Researcher: The target is a nucleotidyltransferase domain from Bacteroidales: MNRKELVKRLKYMIKSVAPNSQTILYGSEARGEAKQNSDIDILILVDKDTVSPMEEDVITAPIYDLEIETGTIISPIVMTRKAWEAAKRKTVFYYNVMKDGVLL

The starting binder is a 125-residue nanobody: QVQLQESGGGLVQAGGSLRLSCTTSGFTISDAVMSWFRQAPGEEREFVGAIRLIFDEIYYADSVKGRFTISRDNAKNTFYLQMNSLKTEDTAVYYCAARRRISENVDNPSDYDYWGQGTQVTVSS

This is the structural model for those sequences.
């Protein structure tokens, strides 16, 4: 499975387990600069006030299964939209995502 | 296949109002940066306003602030431009545009991947 097919599979899988979420690809994969051993960096925004560890696990567990299946490191971050807004223009992470992020 | 379709243009007297619609297919507008641009004859496309739908952030060109309002209906997959207090200098073909890049700069036409065919707005004096 090539990396573009993997990203497409991630998009559909995340929408299946979290249909109200939005996923942003960032880092080298979003820039088209990824190498074979590069992480796939994704930010998953959920439209909730809070996210429990159990709710987060529902989203991330199938991502880690896909990581094992393919041998590609996938680095998910799950945040509420509210938490993302609170971090706006305050963190290096925010600027890294905004610099090259692509909505999936 | 992504398609954008504008509607709602027409002839209106100065001081009047029009509402433009942009209906999309092939993607969900909440997963995009959506923008309105306009082009008068012999001029380059001019930024009118944009929404970064993931964050509900709305931006307007200075020339339209207070007169134009951007809104959306996610259920209808439709993006709107409400134009009030229209002036003759608002006469142009209005285009909706979309991109998946979320970067903060929204006002450059070359950064948009998908364009509608345009709808003519003519404001008579």
């Amino acid at each position: 499975m090539n990396r573009k097919e993997l990203v497409k599979r991630l998009k559909y899988m995340i929408k299946s387990v979290a249909p109200n979420s939005q996923t942003i690809l960032y880092g080298s994969e979003a820039r088209g600069e990824a190498k074979q051993n590069s992480d796939i960096d994704i930010l998953i925004l959920v439209d909730k006030d809070t996210v429990s560890p159990m709710e987060e696990d529902v989203i991330t567990a199938p991502i880690y299964d896909l990581e094992i299946e393919t041998g590609t490191i996938i680095s998910p971050i799950v945040m509420t939209r509210k938490a993302w807004e609170a971090a706006k223009r305050k963190t290096v992470f925010y600027y890294n995502v905004m610099k090259d992020g692509v909505l999936l | 296949q992504v398609q954008l379709q504008e509607s709602g243009g027409g002839l209106v007297q100065a001081g009047g109002s029009l509402r433009l619609s942009c209906t999309t297919s092939g993607f969900t507008i909440s997963d995009a940066v959506m923008s309105w641009f306009r082009q008068a004859p012999g001029e380059e496309r001019e930024f009118v306003g944009a929404i970064r739908l993931i964050f509900d952030e709305i931006y307007y060109a200075d020339s339209v602030k207070g007169r134009f309002t951007i809104s959306r209906d996610n259920a209808k997959n439709t993006f709107y431009l409400q134009m009030n207090s229209l002036k003759t200098e608002d006469t142009a073909v209005y285009y909706c545009a979309a991109r998946r890049r979320i970067s903060e700069n929204v006002d450059n036409p070359s950064d948009y991947d998908y364009w509608g065919q345009g709808t003519q707005v003519t404001v008579s004096s």

How does it sit?

Modeller: Every structure and outcome here is computed, not measured. Numbering runs sequentially along each chain, without an antibody scheme.

In the binder's CDR1 loop, Ser30 makes a backbone hydrogen bond to target Gln22, and Asp31 forms a salt bridge with target Lys15. In CDR2, Ile54 rests against target Gln22, Ile24, Leu45 and Leu103, Phe55 covers target Trp84 and Met98, and Glu57 pairs with target Lys88. In CDR3, Arg100 and Ile102 bond backbone to backbone with target Leu103 and Gly101, respectively, while Glu104 engages target Arg89 and Tyr94. This design is our initial reference, meaning the best so far.

Researcher: Which way would the binder swaps Asp31 to Asn, Leu53 to Phe, Glu57 to Thr and Asp107 to Pro move binding?

Modeller: Sharply downward, by prediction. The variant has no reliable pose. Removing the charges that pair with target Lys15 and Lys88 may contribute, but the four swaps cannot be separated.

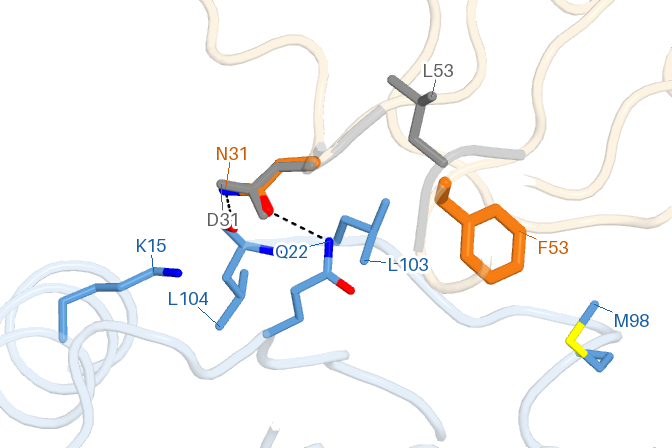
Asp31 to Asn and Leu53 to Phe with target Lys15, Gln22 and Met98; old side chains are gray, new ones orange and target residues blue. In every panel, a dashed line is a polar contact in that particular model; the description keeps to bonds found in a majority of the models.

Researcher: With Phe55 to Met and Arg100 to Tyr, is binding kept, gained or lost?

Modeller: Likely kept. Met55 lies against target Arg81 and Glu85 instead of Trp84 and Met98. Tyr100 keeps the backbone bond and removes a positive charge near target Lys11, while binder Ile54 loses some contacts. Gains and losses may cancel.

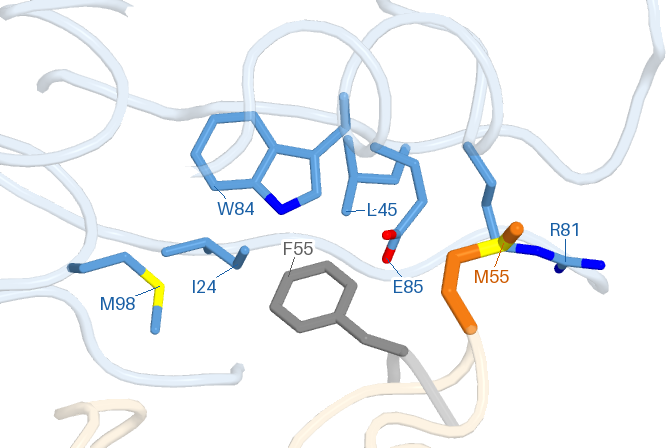
Phe55 to Met with target Arg81, Trp84, Glu85 and Met98.

Researcher: Do Phe55 to Val and Glu57 to Arg make a stronger or weaker binder than the reference?

Modeller: Weaker, as modelled, with no dependable placement. Valine has less reach toward target Trp84 and Met98, and arginine could repel target Lys88. Either might matter.

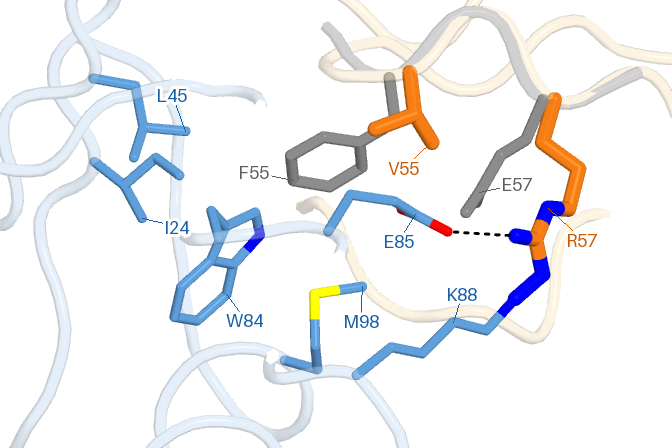
Phe55 to Val and Glu57 to Arg with target Trp84, Lys88 and Met98.

Researcher: If Ile102 to Val and Asp107 to Ser were the only differences, would binding remain the same?

Modeller: No, it is predicted to increase, and this becomes the reference. Val102 loses touch with target Val97 but keeps its backbone bond and its seat among target Ile24, Met98, Gly101 and Leu103. Binder Arg100 gains contact with target Val102. The smaller side chain may fit better, though Ser107, with no lasting contact, could help indirectly.

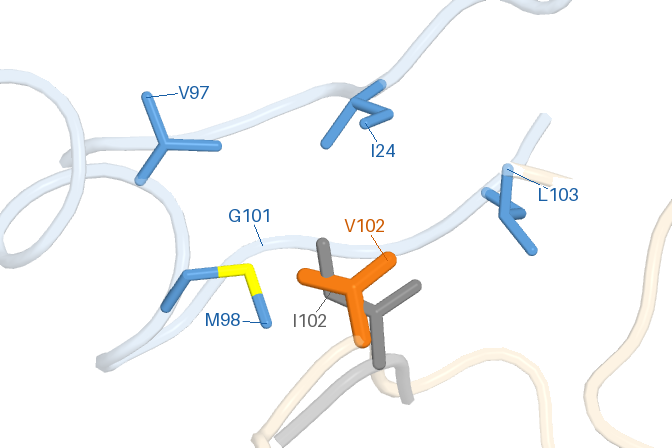
Ile102 to Val with target Ile24, Val97, Met98, Gly101 and Leu103.

Researcher: Is binding diminished by Asp56 to Gly and Arg100 to Phe?

Modeller: Yes, in the prediction. Phe100 keeps the backbone bond but loses arginine's packing against target Val102 and Leu103. Position 56 has no stable contact either way. The lost packing or a looser CDR2 might be costly in this particular setting.

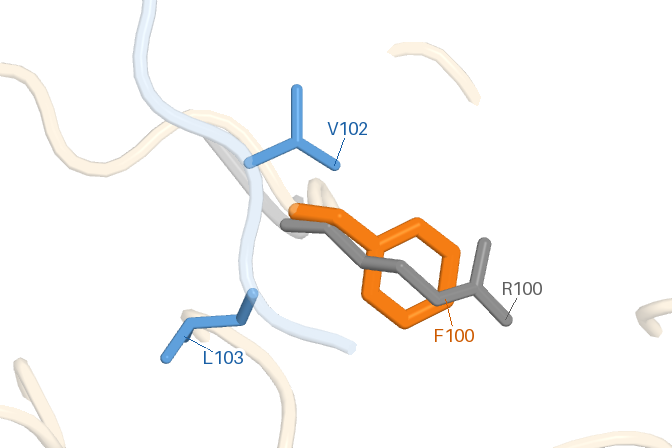
Arg100 to Phe with target Val102 and Leu103.

Researcher: Could Arg52 to Ile and Leu53 to Glu weaken the interaction?

Modeller: Yes, they are expected to. Ile52 gives up a faint contact with target Met98, while Glu53 grazes target Gln22 and Arg81 as leucine does. Such small contact changes in CDR2 hardly explain the drop.

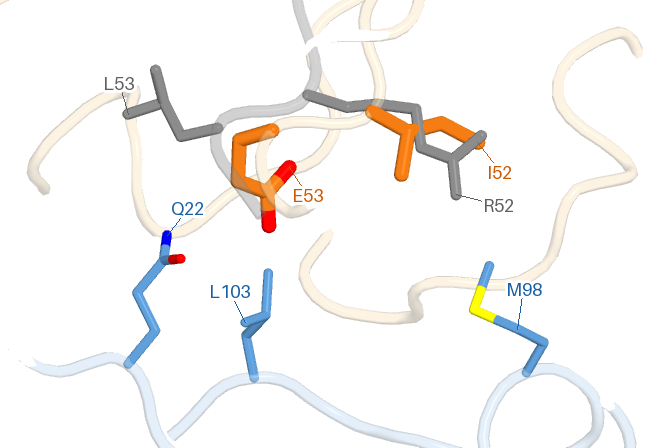
Arg52 to Ile and Leu53 to Glu with target Gln22, Met98 and Leu103.

Researcher: Where would Ser30 to Val, Ala32 to Val, Phe55 to Tyr and Glu104 to Val take binding?

Modeller: Far downward, as computed, and no trustworthy pose emerges. Val104 cannot form the salt bridge to target Arg89 or the hydrogen bond to target Tyr94, making it one suspect among four.

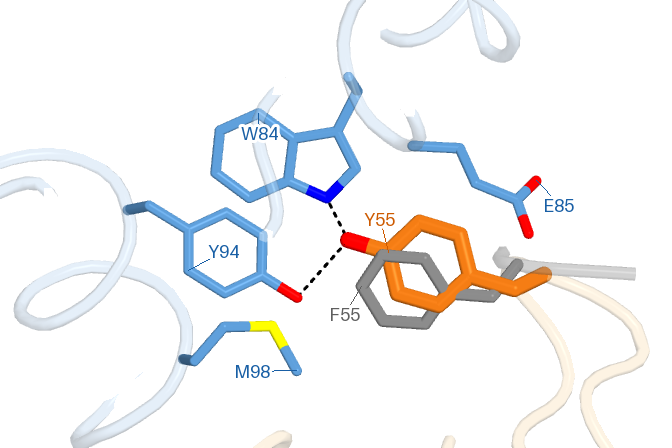
Phe55 to Tyr with target Trp84, Glu85, Tyr94 and Met98.

Researcher: Does a variant with Leu53 to Val, Ile54 to Val, Arg100 to Met and Ser103 to Pro keep, gain or lose binding?

Modeller: It is predicted to lose a great deal, and its placement is uncertain. The valines shorten side chains facing target Gln22, and proline restricts the CDR3 backbone near target Met98. Either loop could be responsible.

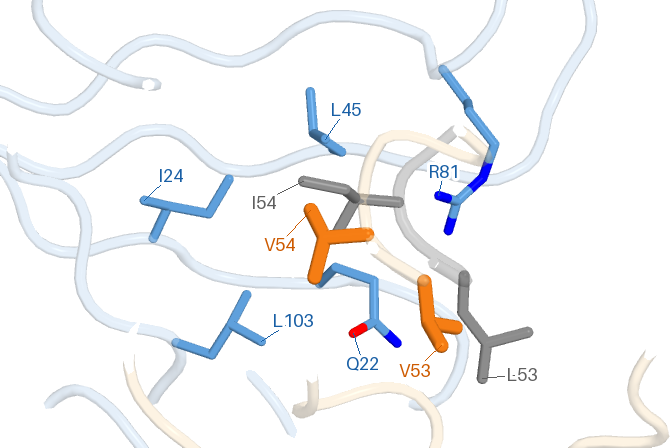
Leu53 to Val and Ile54 to Val with target Gln22, Arg81 and Leu103.

Researcher: Is the binder stronger or weaker with Arg100 to Phe and Glu104 to Pro?

Modeller: Much weaker, by prediction, without a credible pose. The earlier Phe100 variant falls less far, which casts suspicion on Pro104. It removes the acid facing target Arg89 and may distort the loop.

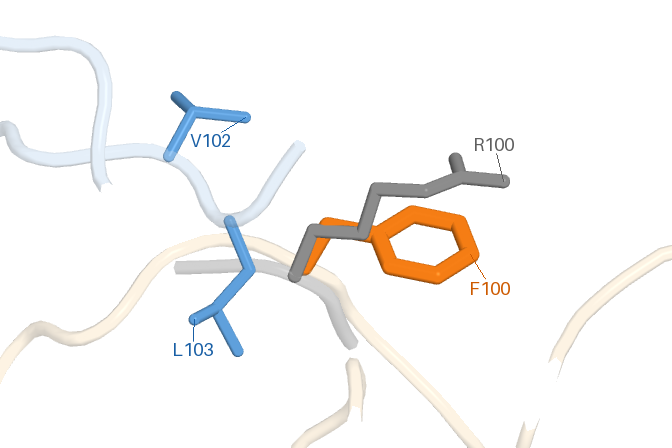
Arg100 to Phe with target Val102 and Leu103.

Researcher: Would binding stay the same with Leu53 to Phe, Glu57 to Thr, Val102 to Ile and Ser107 to Pro?

Modeller: No, computed binding falls steeply, and the pose is unresolved. Thr57 cannot form a salt bridge with target Lys88, and both swaps behind the earlier gain are replaced. Their separate effects are unknown.

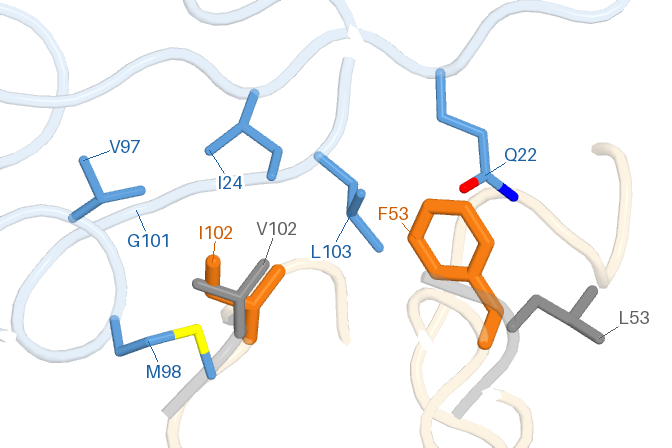
Val102 to Ile and Leu53 to Phe with target Gln22, Ile24, Met98 and Leu103.

Researcher: Do Ser30 to Arg and Arg100 to Ile diminish binding?

Modeller: No, it is modelled as about equal, so the reference stays. The backbone bonds at both positions go, as do binder Asp31's bridge to target Lys15 and some packing against target Leu103. New backbone bonds from binder Leu53 and Phe55 to target Gln22 may compensate.

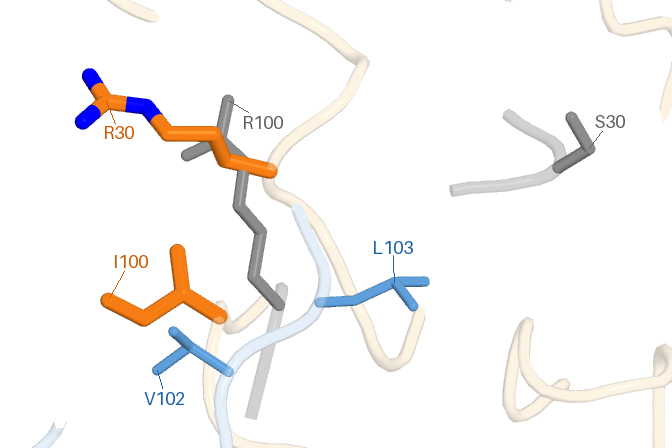
Ser30 to Arg and Arg100 to Ile with target Val102 and Leu103.

Researcher: Could Phe55 to Tyr and Val102 to Leu weaken the interaction?

Modeller: Yes, that is the prediction. Tyr55 gains hydrogen bonds to target Arg81 and Trp84 but leaves target Tyr94 and Met98. Leu102 keeps valine's partners, and binder Asp31 loses its salt bridge. The new bonds apparently fail to offset the other changes.

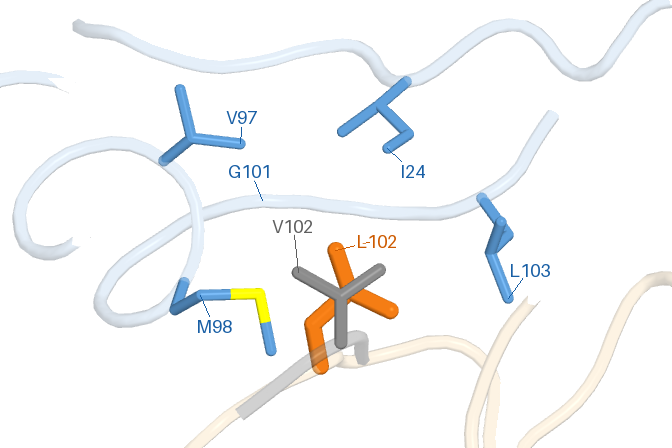
Val102 to Leu with target Ile24, Met98, Gly101 and Leu103.

Researcher: In what direction would Arg52 to Asp and Ser103 to Arg move binding?

Modeller: Steeply downward, as modelled, with no settled pose. Both original residues only brush target Met98, so their contacts do not explain it. The altered charges might disturb the loops.

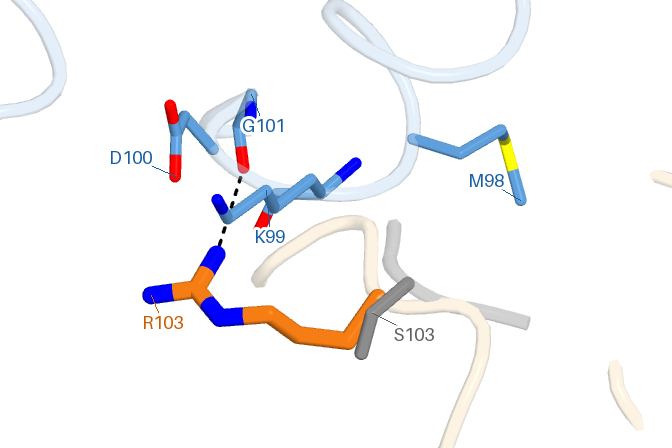
Ser103 to Arg with target Met98, Lys99, Asp100 and Gly101.

Researcher: Is binding kept, gained or lost with Arg52 to Tyr and Glu104 to Gly?

Modeller: A large loss is expected, and the binder cannot be placed reliably. Glycine has no side chain to offer target Arg89 or Tyr94. That fits the other variants lacking Glu104, although Tyr52 may also contribute.

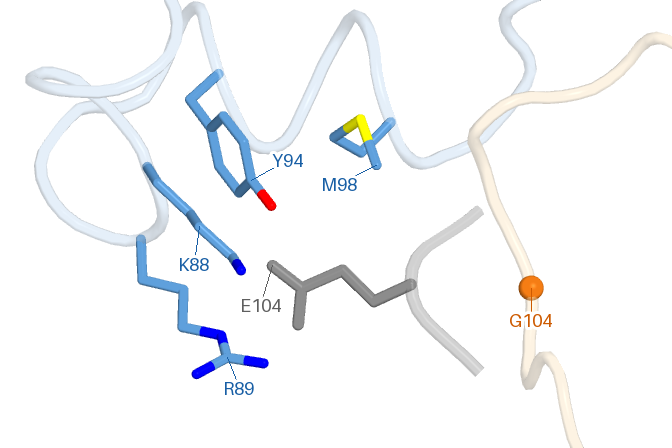
Glu104 to Gly, laid onto the earlier design's pose, with target Lys88, Arg89, Tyr94 and Met98.

Researcher: Do Ile54 to Ala, Glu57 to Asp, Arg100 to Phe and Ser103 to Leu give a stronger or weaker binder?

Modeller: Stronger, by prediction, and all four enter the reference. Ala54 leaves target Leu103 but gains a backbone bond to target Arg81, and binder Phe55 reaches target Ile24. Asp57 preserves the bridge to target Lys88, Phe100 keeps its backbone bond, and binder Leu103 skims target Met98 and Lys99. Shorter side chains may let CDR2 settle closer, but no single swap can take the credit.

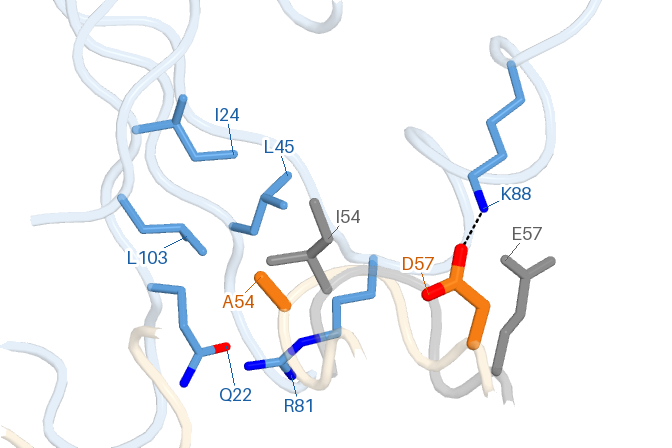
Ile54 to Ala and Glu57 to Asp with target Gln22, Ile24, Arg81 and Lys88.

Researcher: With only Arg52 to Ile and Leu53 to Asp added, would binding remain the same?

Modeller: No, predicted binding drops greatly. The light contacts with target Met98, Gln22 and Arg81 disappear, and binder Val102 parts from target Ile24. As the similar Ile52 and Glu53 pair also loses ground, the original residues may help position the loops.

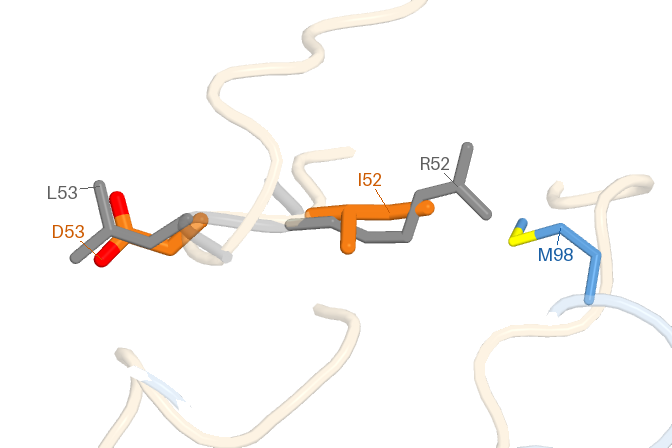
Arg52 to Ile and Leu53 to Asp with target Met98.

Researcher: Is binding diminished by Ser30 to Asn and Asp56 to Gly?

Modeller: No, it is predicted to be enhanced, and both are carried forward. Asn30 and binder Ala54 make backbone bonds to target Gln22, binder Asp31 gains a bridge to target Lys11, and binder Arg52 settles against target Met98. Ala54's bond to target Arg81 goes, along with some CDR2 packing. Gly56 has no steady contact but may let the loop rearrange. Gly56 and Phe100 lose ground as a pair earlier, so their effect seems to depend on the surrounding sequence.

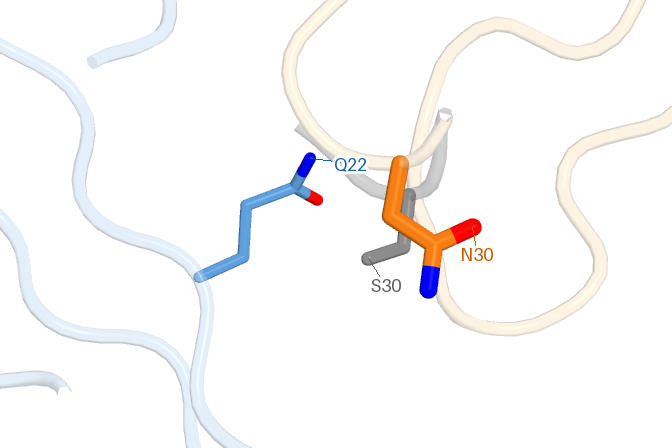
Ser30 to Asn with target Gln22.

Researcher: Which design is best overall?

Modeller: This latest one: QVQLQESGGGLVQAGGSLRLSCTTSGFTINDAVMSWFRQAPGEEREFVGAIRLAFGDIYYADSVKGRFTISRDNAKNTFYLQMNSLKTEDTAVYYCAARFRVLENVSNPSDYDYWGQGTQVTVSS

It carries Ser30 to Asn, Ile54 to Ala, Asp56 to Gly, Glu57 to Asp, Arg100 to Phe, Ile102 to Val, Ser103 to Leu and Asp107 to Ser. Its predicted binding is far better than the starting design's, with moderate confidence in the interface.

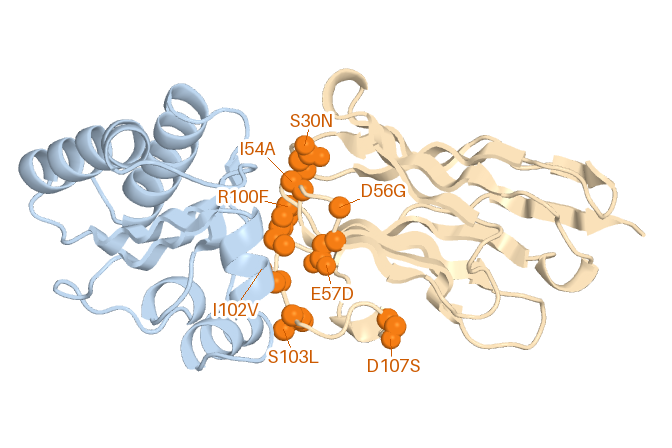
The final complex, with the target pale blue, the binder pale orange and side chains that differ from the start as orange spheres.

Researcher: What does this target want from a binder?

Modeller: The predictions favor acids facing its basic residues: binder Asp31 at target Lys11 and Lys15, Asp or Glu57 at target Lys88, and Glu104 at target Arg89. They also favor a compact hydrophobic residue at binder 102, against target Ile24 and Met98, with binder positions 100, 102 and 103 bonding to the backbone of target Leu103, Gly101 and Met98.

Binder positions 30 and 54 likewise hold target Gln22 through backbone bonds, and alanine suffices at 54. Position 55 suits a sizeable nonpolar side chain, though its partners shift, ending at target Leu45, Val46, Asp47 and Arg81. Position 100 accepts varied side chains, depending on context.

The predictions discourage removing the acid at binder 57 or 104, or replacing binder Arg52 and Leu53, which end up against target Met98 and Trp84. Every variant adding proline to CDR3 also fares far worse. All these swaps come in combinations, so each preference remains an inference.